Researcher: The target is a bacterial metalloregulator of the ArsR/SmtB transcription factor family: MKLLIEQLLDMLKALSDKTRFRIFWILQKADAELCVCEIIDALDENQYNVSRHLKILKFSGLVKERKQGKFVYYSISRAGTKVYQALLDMVSSISDKQLPYDAYRLKQRLARRVNGRCVIGMH

The starting binder is a nanobody: EVQLQASGGGLVQAGGSLRLSCAASRSDLRHRRRGWYRQAPGKQRELVASISSYGFTVYPDSVKGRFAISRDNAENTVYLQMNSLKPEDTAVYYCNTQDYRGEQFWGQGTQVTVSS

Here is the predicted structure of the unmutated complex.
């Protein structure tokens, strides 16, 4: 079990990349799990790059992964520590106006959900 | 067990307005994304509006500008204001939320019928 300071440093290192920050930011804005295809479309990034960054975010403890059938979902971790909540608050201070295309594409993707679920093939 | 109580449906003339509400019995739902979906005969439930715990809203183009979702966290209730209703808006409207594991919870549907 890692010390709290080591966990914090791992999370800070993971968030120091712009693509990983953008992934974490849209997951927080969604306030729900997103499938990989929704994340790809929101960022307008290639699948390989997004998948690589998601693994880094997962191993840092910032996000968690859930597999269900052919879908892989990601969401922010629900760690109850004050440190994790402080990171969430820091990221949430970045308004939609600073990432307007990510916010817009996220809204477009979420608006297409059927039965509350991700629709494959939006690439 | 999550209980979502939807109300406010009915029959209305085209161009009219309705306000749907969805009360939840669990207090932790104040911190979850809440939404409205609708299902017309022969179709799947499609998103109509959703709102995060801090006000991030999502609308499909078909209702954007006509429908507005809002929430009252003190009453643990979400509202859907529907204006400029069209016959195409006729459907059963369901409120929903999602838990931390991604499991969907649905309220009882409420019928909205828009006559031409």
């Amino acid at each position: 079990m890692k010390l709290l300071i080591e966990q914090l440093l791992d999370m800070l290192k993971a968030l120091s990349d712009k693509t990983r920050f953008r992934i974490f930011w849209i997951l927080q804005k969604a306030d729900a799990e997103l499938c990989v295809c929704e994340i790809i479309d929101a960022l307008d990034e290639n699948q390989y790059n997004v998948s690589r960054h998601l693994k880094i975010l997962k191993f840092s403890g910032l996000v968690k992964e859930r597999k269900q059938g052919k879908f892989v979902y990601y969401s922010i971790s629900r760690a109850g520590t004050k440190v994790y909540q402080a990171l969430l608050d820091m990221v949430s201070s970045i308004s939609d106006k600073q990432l307007p295309y990510d916010a817009y594409r996220l809204k477009q993707r979420l608006a297409r959900r059927v039965n509350g679920r991700c629709v494959i093939g939006m690439h | 067990e999550v209980q979502l109580q939807a109300s406010g449906g009915g029959l209305v003339q085209a161009g009219g307005s309705l306000r749907l509400s969805c009360a939840a019995s669990r207090s932790d739902l104040r911190h979850r994304r809440r939404g409205w979906y609708r299902q017309a005969p022969g179709k799947q439930r499609e998103l109509v509006a959703s709102i995060s715990s801090y006000g991030f809203t999502v609308y499909p183009d078909s209702v954007k500008g006509r429908f507005a979702i809002s929430r009252d966290n003190a009453e643990n209730t979400v509202y859907l204001q529907m204006n400029s209703l069209k016959p195409e808006d006729t459907a059963v409207y369901y409120c929903n939320t999602q838990d931390y594991r991604g499991e969907q919870f649905w309220g009882q549907g409420t019928q909205v019928t828009v006559s031409s």

Where do they meet?

Modeller: Numbering each chain sequentially, the binder's CDR1 and CDR2 meet target residues 29 to 31, and CDR2 also lies against the helix carrying Lys107, Leu110 and Ala111. The framework follows the target loop from Val114 to Gly116, while CDR3 reaches Arg66 and Arg78. All structures and binding changes here are computed, not measured.

Researcher: The starting design is our first reference. What does mutating its arginine 101 to glycine do in CDR3?

Modeller: It is predicted to improve binding. Both residues hydrogen-bond to target Arg66 through their backbone, so the long side chain seems dispensable, and removing a positive charge near that arginine may help. Binder Gln104 also shifts its hydrogen bond from the backbone of target Gly116 to that of Asn115. This candidate becomes the reference.

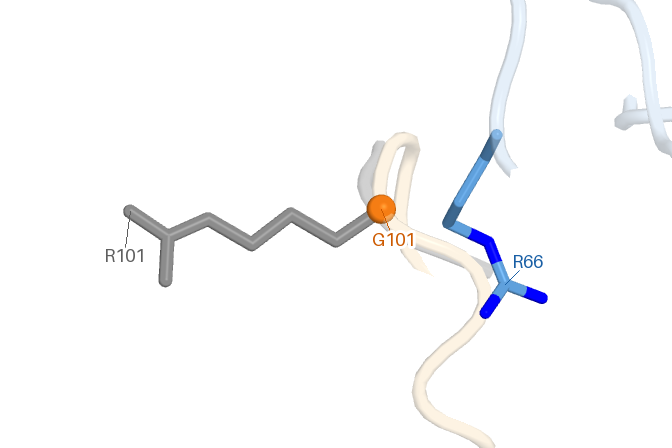
Arginine 101 to glycine beside target Arg66, with the old side chain gray, the new residue orange and the target blue. Here and below, any dashes link polar atoms that lie close in one sampled model; the text counts only contacts that most of the models share.

Researcher: What about arginine 32 to serine, phenylalanine 56 to tyrosine and glycine 102 to serine?

Modeller: Predicted binding is much weaker, with no reliable placement of the binder. Arg32 and Gly102 only graze the target, whereas Phe56 in CDR2 nestles against target Lys29, Asp96, Ala103, Leu106 and Lys107. An added hydroxyl might fit poorly there, but the three effects cannot be separated.

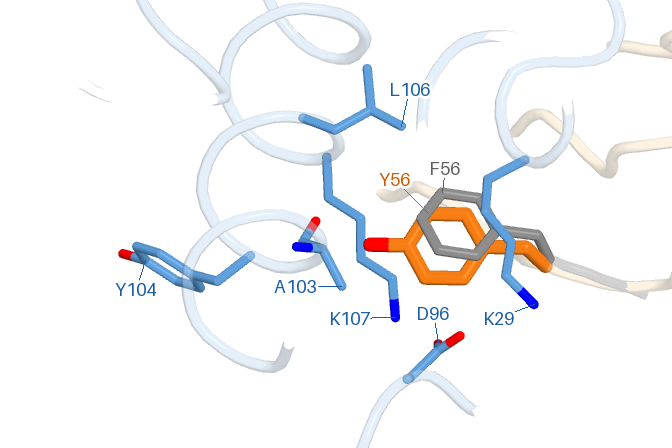
Phenylalanine 56 to tyrosine, laid onto the earlier pose, near target Lys29, Ala103, Leu106 and Lys107.

Researcher: And valine 58 to isoleucine alone?

Modeller: That is predicted to impair binding severely, leaving the pose uncertain. Val58 in CDR2 rests against target Lys107, Leu110 and Ala111. Isoleucine is just one carbon larger, which suggests that this helix face is particular about shape.

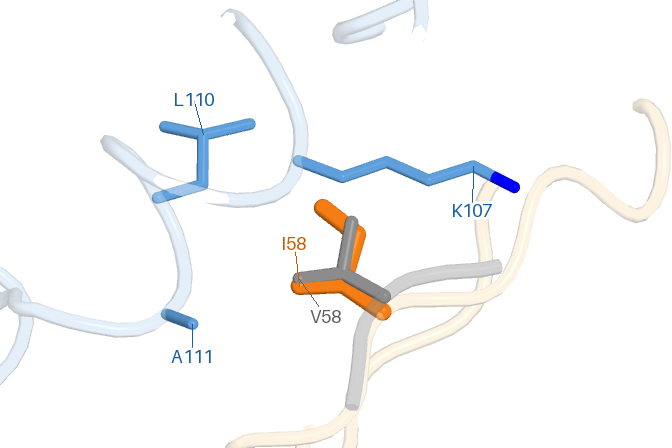
Valine 58 to isoleucine by target Lys107, Leu110 and Ala111.

Researcher: Suppose we combine arginine 32 to tryptophan, phenylalanine 56 to isoleucine and glutamate 103 to tyrosine.

Modeller: Predicted binding is far weaker, and no dependable complex emerges. Binder Glu103 has no steady contact to lose, and Arg32 only brushes target Asp31. Losing the flat ring of Phe56 against the helix is a plausible cause, though it is not isolated.

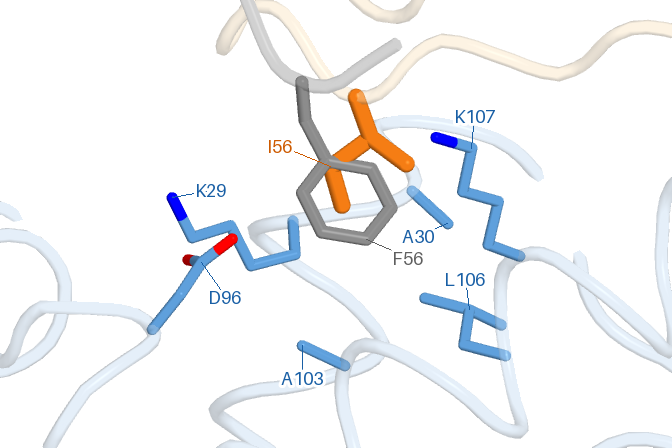
Phenylalanine 56 to isoleucine among target Lys29, Ala103, Leu106 and Lys107.

Researcher: How does valine 58 to proline fare with glycine 102 to serine?

Modeller: The pair is predicted to impair binding greatly, with no trustworthy pose. Proline removes a backbone NH and may distort the stretch that holds Val58 against the target helix. Serine could also restrict CDR3, so either may be responsible.

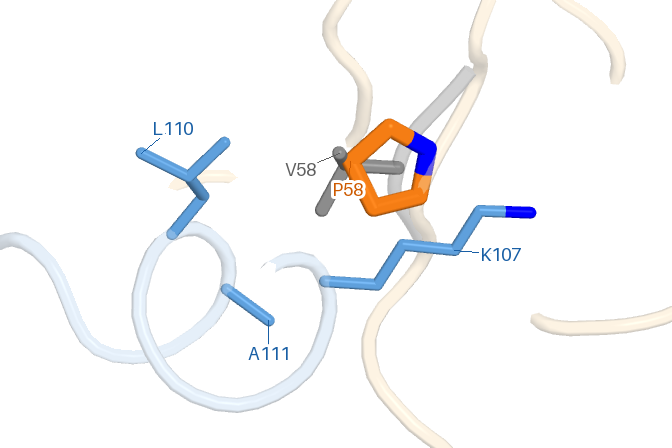
Valine 58 to proline, laid onto the earlier pose, by target Lys107, Leu110 and Ala111.

Researcher: What follows from serine 53 to arginine and tyrosine 54 to asparagine, both in CDR2?

Modeller: Predicted binding is stronger. Ser53 hydrogen-bonds to target Asp31; arginine keeps the backbone bond, lies against that aspartate and forms a salt bridge, despite approaching the positive target Arg78. Asn54 gives up the tyrosine's contact with target Gln28, while binder Tyr100 gains one with Ile76. The charge pairing may explain the gain, and both mutations enter the reference.

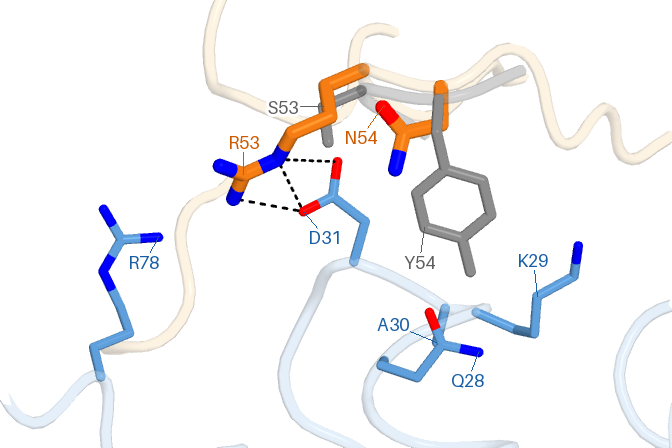
Serine 53 to arginine and tyrosine 54 to asparagine near target Gln28, Asp31 and Arg78.

Researcher: Consider histidine 31 to tyrosine, glutamine 98 to serine and glycine 101 back to arginine.

Modeller: Together they are predicted to impair binding sharply. Binder position 31 still just skims target Asp31, and position 101 keeps its backbone bond to Arg66. However, the shorter Ser98 loses glutamine's hydrogen bond to target Arg113, and binder Tyr100 loses its hold on Asp31 and Ile76. Restoring Arg101 also reverses an earlier gain, so several causes are possible.

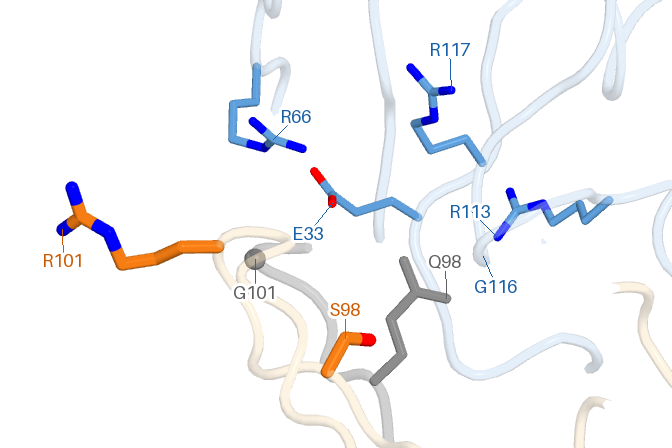
Glycine 101 to arginine and glutamine 98 to serine near target Glu33, Arg66 and Arg113.

Researcher: What about tyrosine 100 to serine by itself?

Modeller: Predicted binding is weaker. Tyr100 in CDR3 hydrogen-bonds to target Asp31 and spreads across Ala32, Ser75, Ile76 and Arg78. Serine makes only glancing contact with Glu33, Lys64 and Ser75, and is probably too short to replace those interactions.

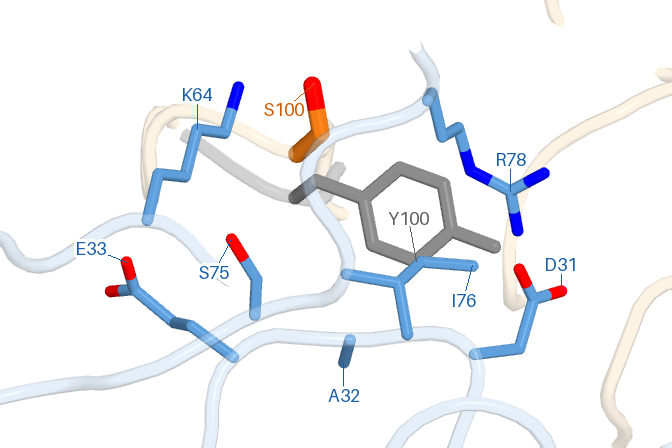
Tyrosine 100 to serine near target Asp31, Ser75, Ile76 and Arg78.

Researcher: And arginine 33 to tyrosine, valine 58 to tryptophan and glutamine 98 to glutamate?

Modeller: Predicted binding is much weaker, and the binder cannot be placed with confidence. The mutations replace Arg33, which hydrogen-bonds to the backbone of target Ala30, and Gln98, which bonds to Arg113. They also put a bulky ring where even isoleucine fares badly. Trp58 is a natural suspect, though unproven.

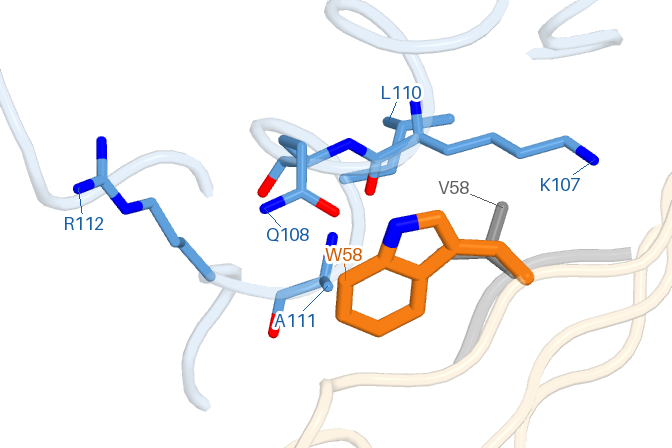
Valine 58 to tryptophan, laid onto the earlier pose, by target Lys107, Leu110 and Ala111.

Researcher: What if we change both tyrosine 100 and glycine 102 to lysine?

Modeller: That is predicted to impair binding heavily, with no settled pose. It removes the broadly contacting Tyr100 ring and alters Gly102, whose backbone bonds to target Arg117. Two added positive charges may be repelled by target Lys64, Arg66 and Arg78.

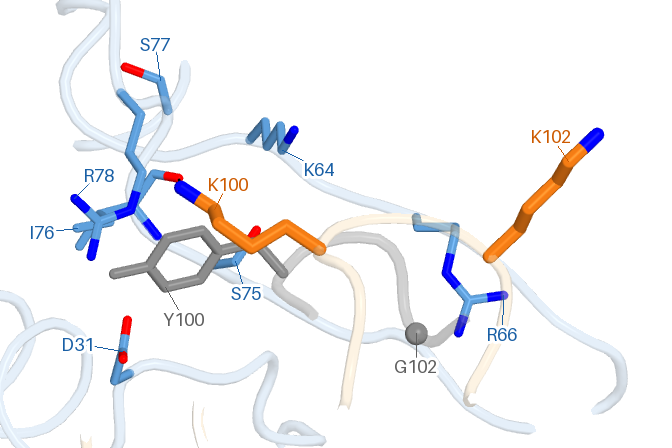
Tyrosine 100 to lysine and glycine 102 to lysine near target Lys64, Arg66 and Arg78.

Researcher: How about aspartate 28 to threonine in CDR1?

Modeller: Predicted binding is far weaker. Neither residue makes steady contact with the target, and binder Phe56 even gains a contact with target Asp96. The contacts do not explain this result; an effect on loop shape or overall charge is only a guess.

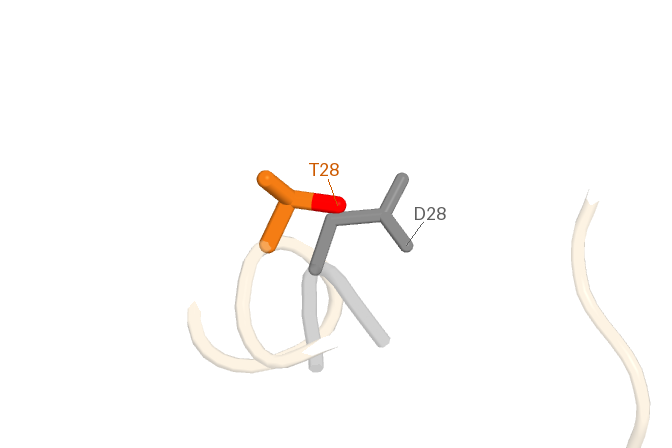
Aspartate 28 to threonine, with no target residue close enough to be drawn.

Researcher: What does tyrosine 100 to leucine do?

Modeller: It is predicted to impair binding. Leucine touches the same target residues and adds a backbone hydrogen bond to Ser75, but loses tyrosine's bond to Asp31. Hydrophobic coverage alone seems insufficient on this charged surface.

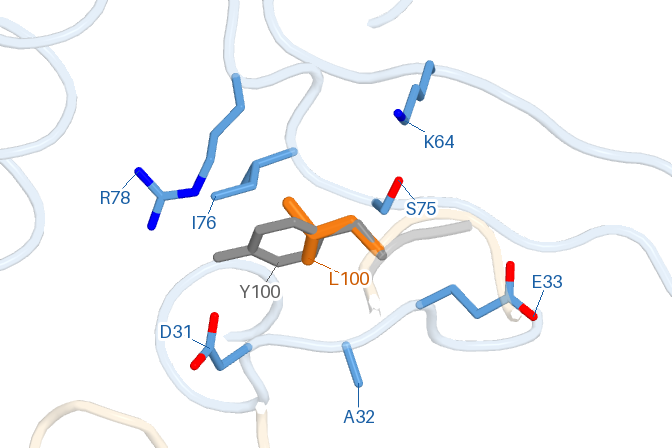
Tyrosine 100 to leucine near target Asp31, Ser75, Ile76 and Arg78.

Researcher: And glutamine 98 to tryptophan with glycine 101 to leucine?

Modeller: Predicted binding is much weaker, without a reliable pose. The reference uses Gln98 to bond to target Arg113 and the Gly101 backbone to reach Arg66. Two large hydrophobic side chains may crowd this polar region, though neither is examined separately.

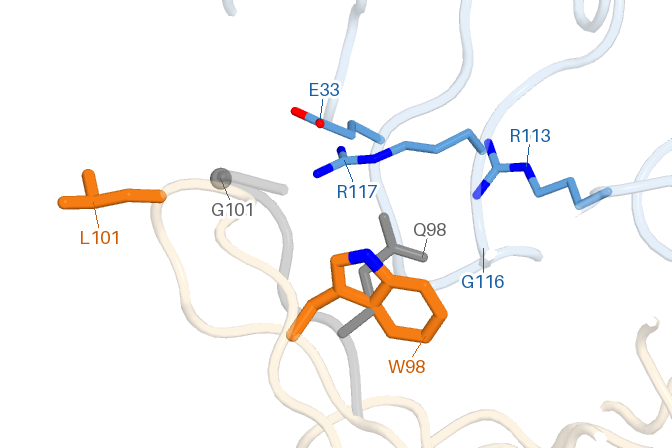
Glutamine 98 to tryptophan and glycine 101 to leucine near target Glu33, Arg113 and Arg117.

Researcher: What happens with arginine 32 to glycine in CDR1?

Modeller: Predicted binding is stronger. Either residue only grazes target Asp31, but neighbouring binder Arg33 now forms a backbone-to-backbone hydrogen bond with it. Binder Tyr100 gains a backbone bond to target Lys64 while leaving Asp31, Ala32 and Ile76. Glycine's flexibility may let the loop settle closer, and losing a charge may also help. This becomes the reference.

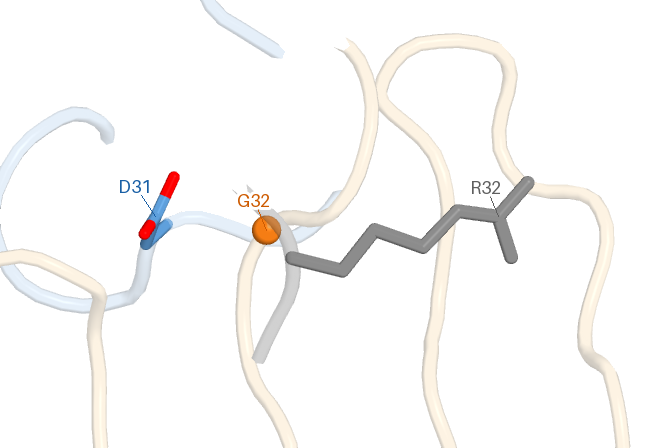
Arginine 32 to glycine beside target Asp31.

Researcher: Take histidine 31 to isoleucine, threonine 57 to glutamate and glutamine 98 to glutamate together.

Modeller: They are predicted to improve binding. Ile31, like the histidine, has no steady contact, and position 57 still only brushes target Lys107. Where Gln98 now merely skims the target, Glu98 rests on Ala32 and hydrogen-bonds to the backbone of Glu33, despite their like charges. Binder Tyr37 gains contact with target Val114, while Gln104 loses its bond to Asn115. Added negative charge may suit this basic site, but no single mutation can be credited. All three carry forward.

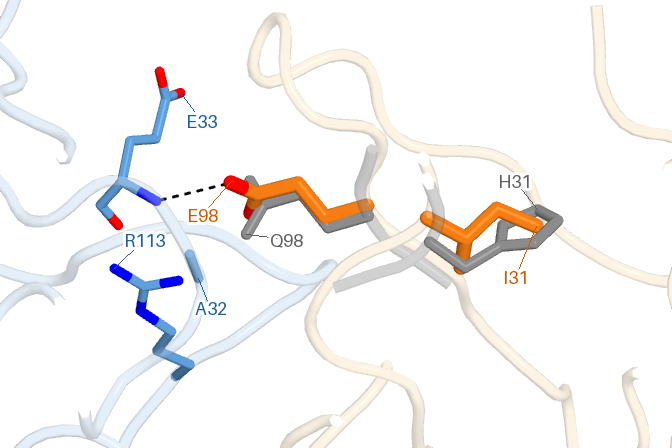
Glutamine 98 to glutamate and histidine 31 to isoleucine, with target Ala32, Glu33 and Arg113.

Researcher: What about tyrosine 100 to aspartate?

Modeller: Predicted binding is essentially unchanged. In this reference, Tyr100 leans on target Arg78 and bonds through its backbone to Lys64. Aspartate keeps both contacts and adds a salt bridge to Arg78, while binder Arg53 regains its bridge to target Asp31. Repulsion between Asp100 and that same Asp31 may offset these gains. The reference keeps tyrosine.

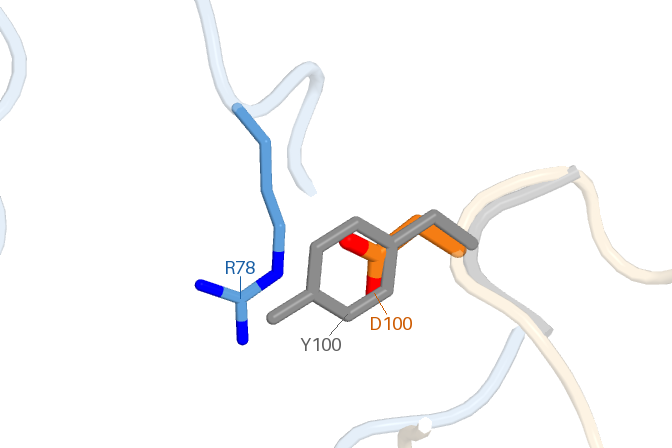
Tyrosine 100 to aspartate beside target Arg78.

Researcher: And valine 58 to isoleucine, glycine 101 to leucine and glycine 102 to serine?

Modeller: The combination is predicted to impair binding greatly. Ile58 keeps valine's three helix contacts, and Leu101 only grazes target Lys64. Ser102 trades glycine's backbone bond to target Arg117 for a bond to Glu33 and contact with Arg66. Binder Tyr37 also loses target Val114, and Phe56 loses Ala103. The interface may have shifted, but the cause is not isolated.

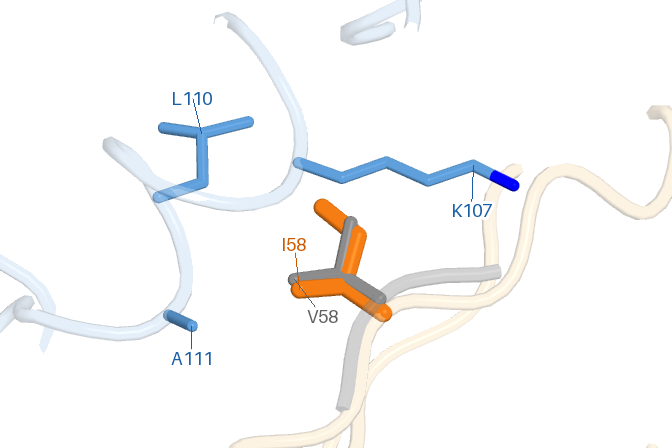
Valine 58 to isoleucine against target Lys107, Leu110 and Ala111.

Researcher: Which design is best overall?

Modeller: The reference carrying Ile31, Gly32, Arg53, Asn54, Glu57, Glu98 and Gly101. Its predicted binding is much stronger than the starting design's, and its modelled interface is confident: EVQLQASGGGLVQAGGSLRLSCAASRSDLRIGRRGWYRQAPGKQRELVASISRNGFEVYPDSVKGRFAISRDNAENTVYLQMNSLKPEDTAVYYCNTEDYGGEQFWGQGTQVTVSS

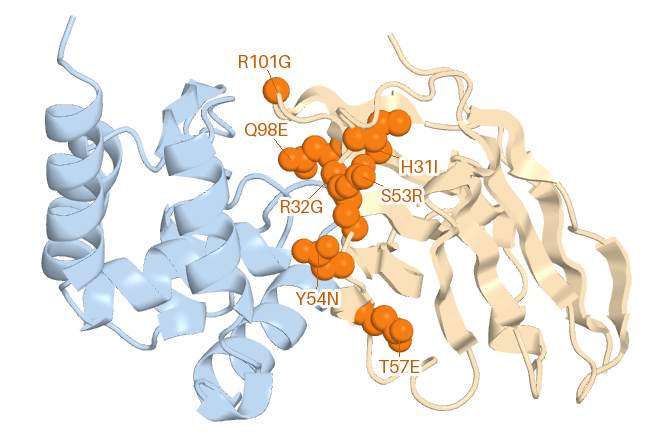
The final complex, with the target pale blue, the binder pale orange and side chains that differ from the start as orange spheres.

Researcher: What does this target want from a binder?

Modeller: The predictions favor compact Val58 and aromatic Phe56 against the target helix from Ala103 to Ala111. Binder Arg33 and Arg53 hydrogen-bond to target residues 29 to 31, helped by glycine at binder position 32. Framework Tyr37, Gln44, Arg45, Leu47 and Trp106, never varied here, hold the target stretch from Ala111 to Gly116.

In CDR3, they favor glycine at 101 and 102, Glu98 reaching the target's Glu33 backbone, and tyrosine or aspartate at 100 facing target Arg78. They argue against replacing Val58 or Asp28, putting serine or leucine at 100, and adding positive charge or bulk to CDR3, although much of the evidence on charge and bulk comes from combined mutations.